The target is the co-chaperonin GroES.

Target sequence: MNTSGISPLEFNIIVKQDDVGEKTVGGVILPDLTRDKDKYSVTKGVIVAVSPMAFDGDIYPAEMTRPAPGARCMWARHSGHILKGEDGEDYRVLKDKDVMGLIND

Starting binder sequence: SSELEKKLKELVDQFEALAEAFEEYSEYAEDDAEELREVAERFLSDKEKDEDDKGKAKNIARDIMQYLKVLEIILKGMMERLEQIMEVLEQM

The two are predicted to dock like this:
Amino acid sequence: MNTSGISPLEFNIIVKQDDVGEKTVGGVILPDLTRDKDKYSVTKGVIVAVSPMAFDGDIYPAEMTRPAPGARCMWARHSGHILKGEDGEDYRVLKDKDVMGLIND
Amino acid sequence: SSELEKKLKELVDQFEALAEAFEEYSEYAEDDAEELREVAERFLSDKEKDEDDKGKAKNIARDIMQYLKVLEIILKGMMERLEQIMEVLEQM
Repeated sequence: MNTSGISPLEFNIIVKQDDVGEKTVGGVILPDLTRDKDKYSVTKGVIVAVSPMAFDGDIYPAEMTRPAPGARCMWARHSGHILKGEDGEDYRVLKDKDVMGLIND
Repeated sequence: SSELEKKLKELVDQFEALAEAFEEYSEYAEDDAEELREVAERFLSDKEKDEDDKGKAKNIARDIMQYLKVLEIILKGMMERLEQIMEVLEQM
């Protein structure tokens, strides 16, 4: 369900980045922002909305499932534009081509 | 006493763990600062300013701010452990 109040246009989609976990270090509870040392890492989240024009069907085989709301995906870290939705949560506007893959977990 | 010795060791272990976390998150912030410089240089070099580069720079800055907030929490924890270490040492 798209509670962001944002409807993507053109080739855009709306994603919600995964929540950050917690860890305890030296008796202190910290946000777990641990990441791979590889500076070309990806960011993961869930697709919330897809523009009707996104993931153009002309280049997809008819049998291929297109990315849709509810799907988990990944994108290059820092891609797109972050904005606050009507529900007060942060969302990210990405172009369909910014999505590097779908995640099955 | 045996209790004070155990407490001191525990506090030192906690401080060391926090110091290691401080180094880790500082490294993440430094890596992002390098990327921010690269993106900012590209943004400034273009005759027509690219909105995607601007957005990327903002995203990097936001991430750095998150790391700095975590570092602040770690620093407070480290100071706390040092104060307690000083107190325990005074009792020994």

All structures and outcomes described here are computed predictions, and none has been measured in an experiment.

## Variant 1: positions 18, 31 and 81

Mutating the binder from L to F at position 18, D to Y at 31 and R to L at 81 leaves its predicted hold on the target much looser than that of the starting design, which remains the current lead. In the lead's first helix, L18 rests against target V25 and V28, while D31 only grazes target R35. In its second helix, R81 hydrogen-bonds to the backbone of target G26. The variant has no reliable pose, so crowding by phenylalanine and loss of that bond are only possible explanations.

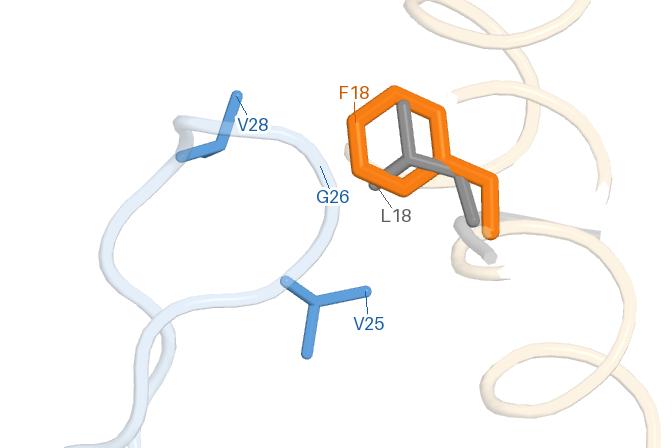
L to F at position 18 near target V25, G26 and V28, with the old side chain gray, the new one orange and target residues blue. Only one of the repeated predictions is pictured each time, with dashes for its possible hydrogen bonds; a bond that most other predictions lack is treated as absent in the text.

## Variant 2: positions 17 and 18

Together, A to L at position 17 and L to G at 18 appear to compromise predicted binding severely. Binder position 17 stays peripheral, while G18 gives up the packing against target V25 and V28. Glycine probably leaves this hydrophobic patch uncovered and may also destabilize the helix.

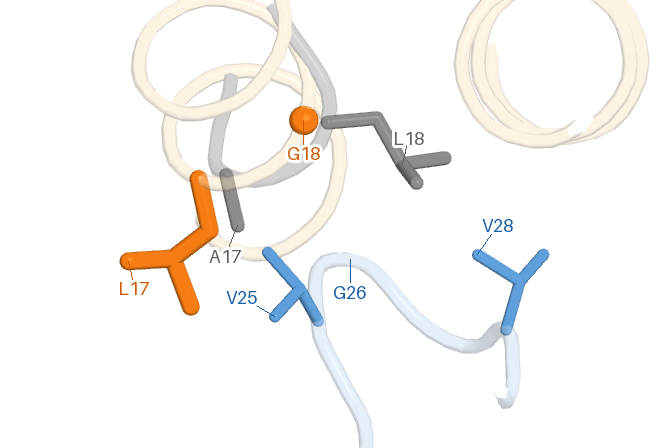
L to G at position 18 and A to L at 17, with target V25, G26 and V28.

## Variant 3: positions 18 and 35

Given L to A at position 18 and E to D at 35, the binder is expected to bind much worse. Alanine favors helices but only skims target V25 and G26, and new packing of binder A21 on V25 does not compensate. The shorter D35 also loses the salt bridge to target R77 and hydrogen bond to H78. Lost reach at either position could be responsible.

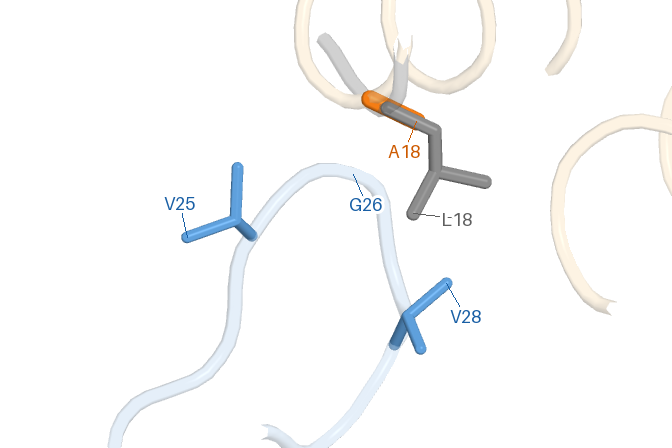
L to A at position 18, with target V25, G26 and V28.

## Variant 4: positions 24 and 66

Next to the current lead, the variant with E to R at position 24 and Q to M at 66 is predicted to bind about equally well. Both binder positions lie at the interface's edge. R24 brings a like charge near target K23 without evident cost, and M66, like the glutamine before it, scarcely reaches target L33.

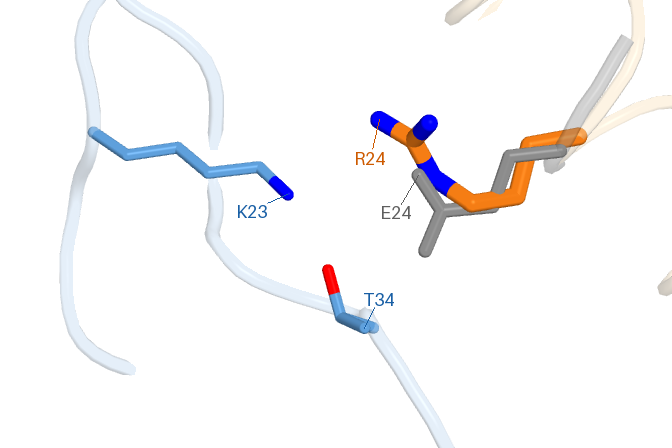
E to R at position 24, with target K23 and T34.

## Variant 5: positions 14, 31 and 81

When Q to L at position 14, D to E at 31 and R to T at 81 are introduced, predicted binding is weakened. Binder L14 adds target V28 to its packing on G26, and E31 forms a salt bridge with target R35. However, T81 loses the bond to G26, binder L18 leaves the valines, and binder Y25 loses its bond to the backbone of target P31. The new contacts seem to come at the expense of established ones.

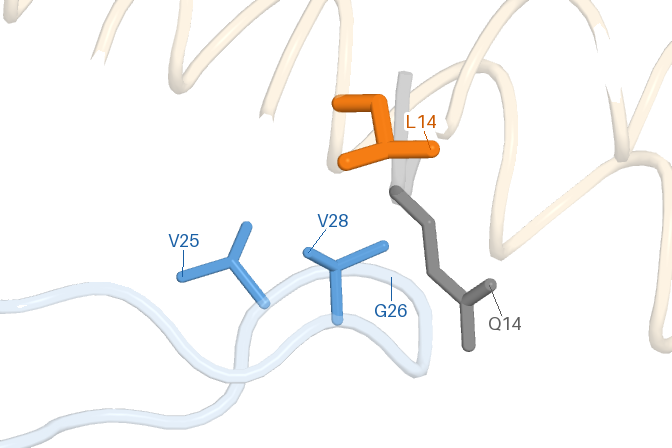
Q to L at position 14 near target V25, G26 and V28, with the old binder laid onto the new pose.

## Variant 6: positions 73 and 81

Changing I to M at position 73 and R to K at 81 leaves the modelled hold essentially as it was. On the binder's second helix, M73 preserves hydrophobic packing on target L30 and extends it to P31. K81 loses the bond to target G26, so either the extra packing compensates or that bond matters little.

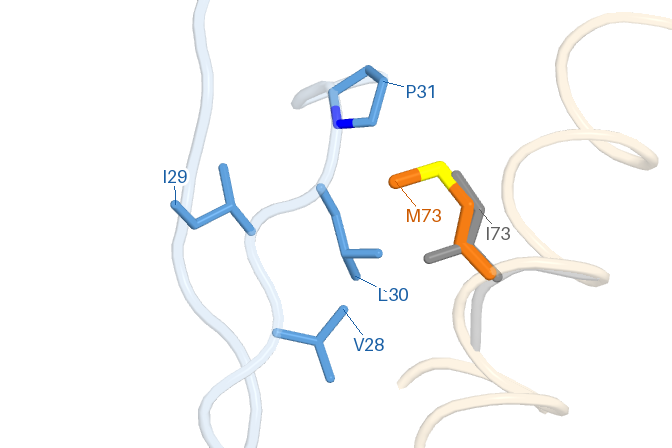
I to M at position 73, with target V28, I29, L30 and P31.

## Variant 7: positions 51 and 81

The pairing of E to D at position 51 with R to K at 81 appears neutral in the prediction. Binder position 51 stays marginal to target H81, and K81 again makes only glancing contact with target G26. With no added packing here, the arginine's hydrogen bond looks dispensable, at least when lysine replaces it.

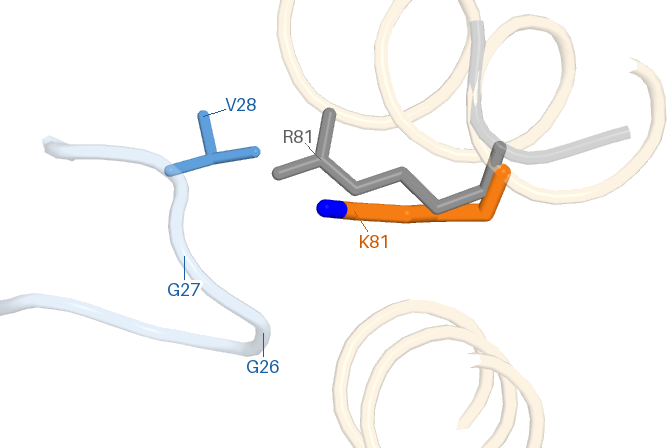
R to K at position 81, with target G26, G27 and V28.

## Variant 8: positions 18 and 21

With L to M at position 18 and A to G at 21, the binder is expected to bind far worse, and the model cannot place it reliably. Methionine is hydrophobic but may fit target V25 and V28 less well than branched leucine. Binder A21 hardly meets V25, though a glycine there could loosen the helix.

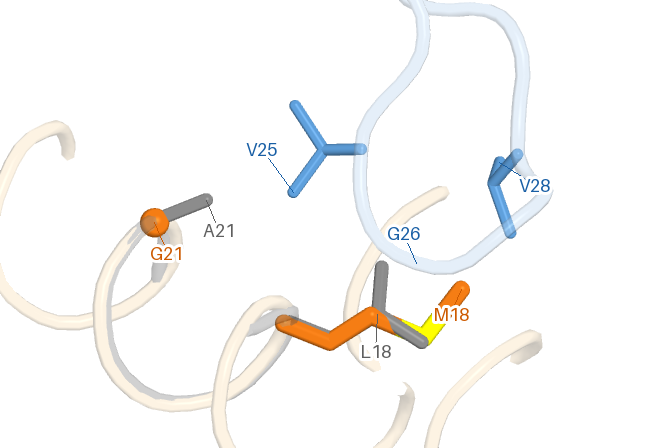
L to M at position 18 and A to G at 21, laid onto the earlier pose near target V25, G26 and V28.

## Variant 9: positions 18 and 32

Against the current lead, the variant with L to F at position 18 and D to N at 32 is predicted to bind much worse. Its pose is unresolved. Besides replacing the leucine on the target's valines, it removes the charge with which binder D32 pairs with target R35 and R77. Every replacement of L18 has fared badly, though always alongside other mutations.

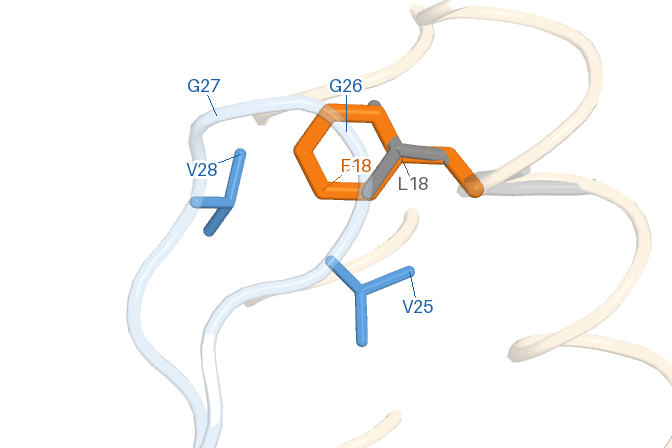
L to F at position 18, laid onto the earlier pose near target V25, G26, G27 and V28.

## Variant 10: positions 14, 45 and 67

Introducing Q to M at position 14, S to G at 45 and Y to E at 67 improves predicted binding, and all three are carried forward in the new current lead. Binder Y67 packs on target L33 and R35 and hydrogen-bonds to the latter, whereas E67 forms salt bridges with R35 and R77. M14 still lies against target G26, position 45 has no stable contact before or after, and binder E24 now pairs with target K23. Another acid beside the arginines is a plausible source of the gain, although no variant isolates it.

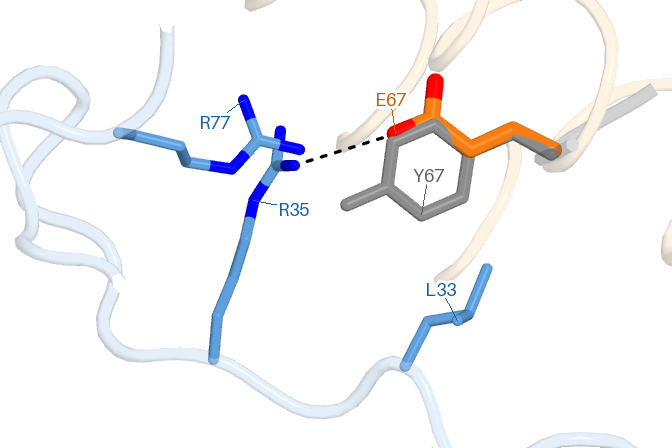
Y to E at position 67, with target L33, R35 and R77.

## Variant 11: positions 28 and 73

Mutating Y to L at position 28 and I to L at 73 loosens the predicted hold relative to the current lead. Binder Y28 packs on target T34 and R35 and hydrogen-bonds with R35, including its backbone. L28 only packs on target L33, and binder E67 loses its bridge to R35. Since L73 keeps its contact with target L30, the tyrosine seems the costlier loss, perhaps because it holds R35 near the binder's acids.

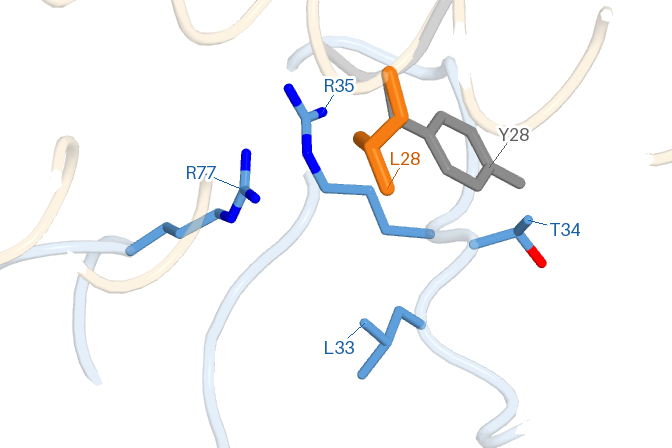
Y to L at position 28, with target L33, T34, R35 and R77.

## Variant 12: positions 32 and 38

Combining D to Q at position 32 with E to W at 38 appears to damage predicted binding heavily, leaving no dependable pose. In the current lead, binder D32 pairs with target R35 and R77, and binder E38 with target K39. Neither replacement is charged, which probably weakens attraction to this basic surface.

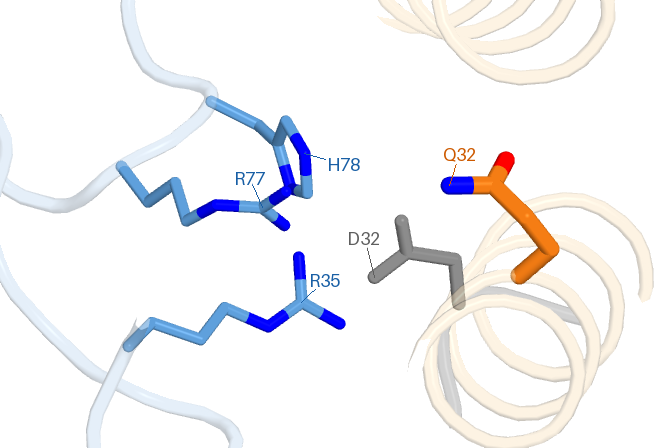
D to Q at position 32, laid onto the earlier pose near target R35, R77 and H78.

## Variant 13: positions 24 and 67

If given E to H at position 24 and E to I at 67, the binder is expected to bind far worse, and its placement becomes uncertain. The mutations remove the acids facing target K23 and the R35 and R77 pair. Binder position 24 tolerated arginine in the starting design, which casts more suspicion on isoleucine, a side chain unable to salt-bridge or hydrogen-bond with the arginines.

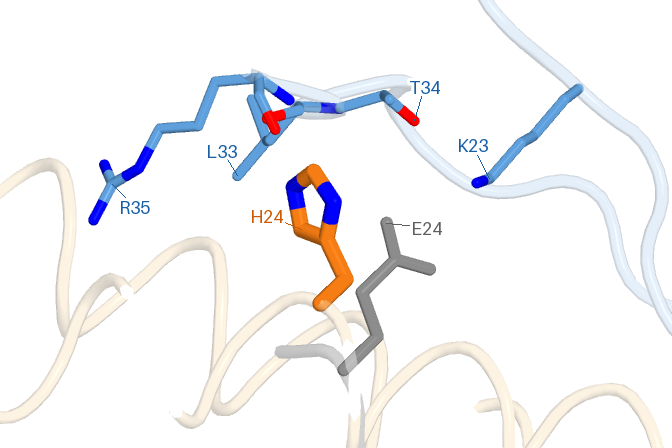
E to H at position 24, laid onto the earlier pose near target K23, L33, T34 and R35.

## Variant 14: positions 38 and 60

Compared with the current lead, the variant with E to P at position 38 and I to R at 60 is predicted to bind much worse, with no settled pose. Proline removes the bridge to target K39 and may distort the binder's first helix. Arginine replaces the binder's nonpolar contact with target H78 and could be repelled by nearby R77.

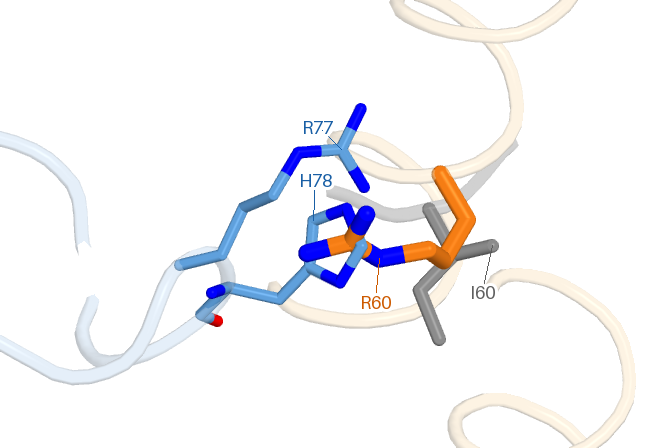
I to R at position 60, laid onto the earlier pose near target R77 and H78.

## Variant 15: positions 28, 32 and 34

When Y to H at position 28, D to Q at 32 and E to V at 34 are combined, predicted binding falls sharply. In the current lead, these binder residues engage target T34 and R35, R35 and R77, and K39, respectively. Shrinking the ring and removing the acids may undo this polar patch, but without a trustworthy pose their contributions cannot be separated.

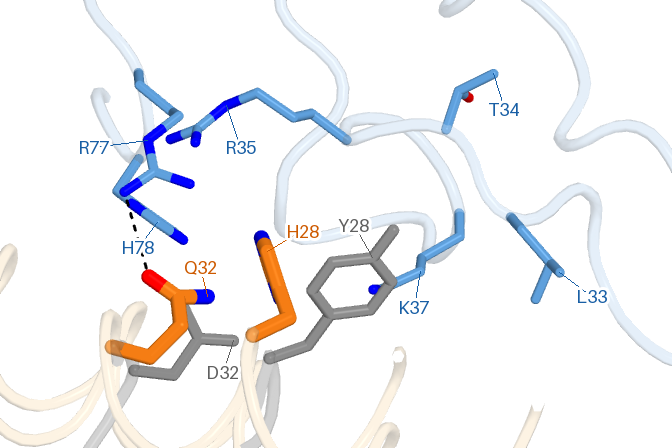
Y to H at position 28 and D to Q at 32, with target T34, R35, K37 and R77.

## Variant 16: positions 60 and 62

Changing I to D at position 60 and R to I at 62 leaves the computed hold far looser and the pose undefined. Binder I60 packs on target H78 in the current lead, and R62 on target I82. Both charges have now fared badly at position 60, suggesting a need for nonpolar packing, although the shorter reach of I62 may contribute.

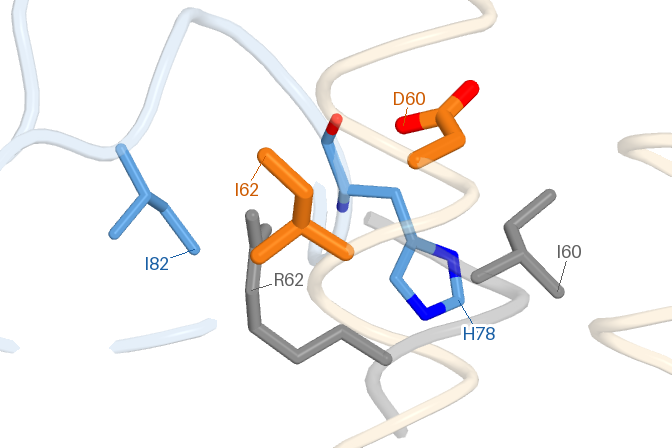
I to D at position 60 and R to I at 62, laid onto the earlier pose near target H78 and I82.

## Variant 17: positions 32 and 59

D to S at position 32 and N to H at 59 together appear to erode predicted binding greatly, and no convincing pose emerges. Binder N59 hydrogen-bonds to the backbone of target H78 and G80 while packing on H78 and I82, an arrangement a bulkier ring may not reproduce. Serine also removes the charge facing target R35 and R77.

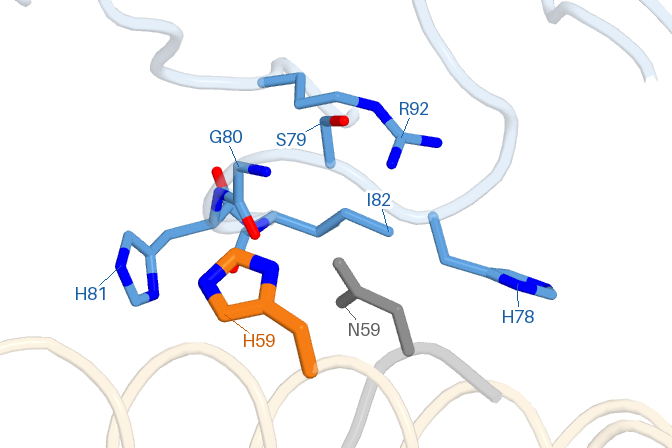
N to H at position 59, laid onto the earlier pose near target H78, G80 and I82.

## Variant 18: positions 55 and 63

Given G to A at position 55 and D to S at 63, the binder is predicted to bind better, and this variant becomes the current lead. Binder A55 packs on target H81, which glycine only brushes, and may also steady the second helix. S63 keeps the hydrogen bond to target H78 but loses the salt bridge to R77. That bridge may be redundant because binder D32 and E67 already engage R77. Either mutation could account for the gain.

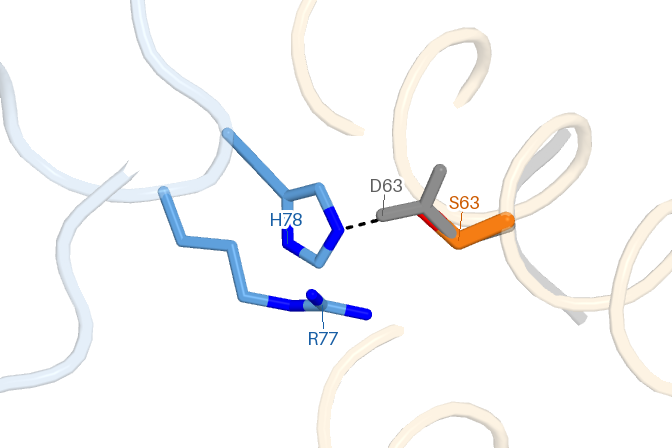
D to S at position 63, with target R77 and H78.

## Variant 19: positions 14, 60 and 73

Next to the current lead, the variant with M to L at position 14, I to F at 60 and I to V at 73 is predicted to bind far worse. The original binder residues pack on target G26, H78 and L30, respectively. All the replacements are hydrophobic, so shape may matter, with phenylalanine perhaps too bulky or valine too short. The pose is too uncertain to decide.

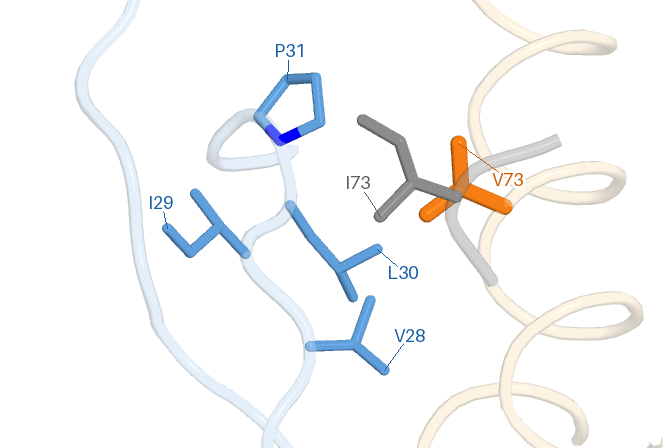
I to V at position 73, with target V28, I29, L30 and P31.

## What the predictions favor

The best design is variant 18, with a confidently modelled interface and far better predicted binding than the start. It carries Q to M at position 14, S to G at 45, G to A at 55, D to S at 63 and Y to E at 67.

Final binder sequence: SSELEKKLKELVDMFEALAEAFEEYSEYAEDDAEELREVAERFLGDKEKDEDDKAKAKNIARSIMQELKVLEIILKGMMERLEQIMEVLEQM

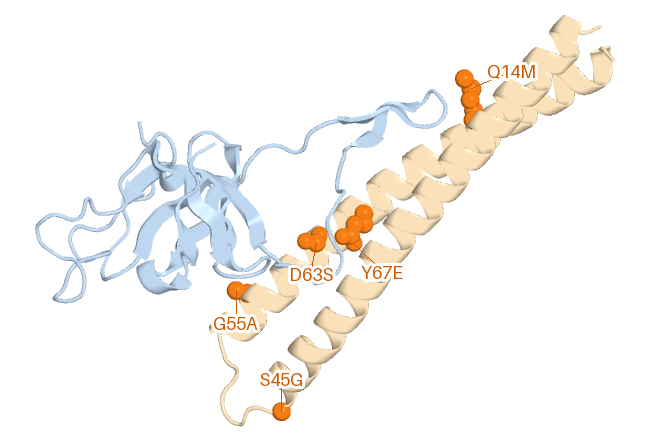
The final complex, with the target pale blue, the binder pale orange and side chains that differ from the start as orange spheres.

Because mutations always come in groups, the preferences at individual positions are inferences. Along target residues 25 to 33, the predictions favor well-fitted nonpolar side chains: binder L18 on V25 and V28, M14 on G26, V70 on P31 and L33, and I73 and I74 on L30. Methionine is tolerated at 73. Binder Y25 adds packing and hydrogen bonds to the backbone of target P31 and L33.

At target R35 and R77, the predictions favor acids at binder positions 32 and 67, supported by Y28 against T34 and R35. Around target residues 78 to 82, they favor compact binder residues, with N59 bonding to the backbone, S63 bonding to H78, I60 packing on H78 and A55 on H81. The longer R62 covers target I82.

The changes to avoid are those found in variants with weaker predicted binding: replacing binder L18 or Y28, neutralizing D32, and placing a charge or an aromatic ring at position 60. Binder positions 24, 51 and 66 appear more forgiving, and lysine seems acceptable at 81.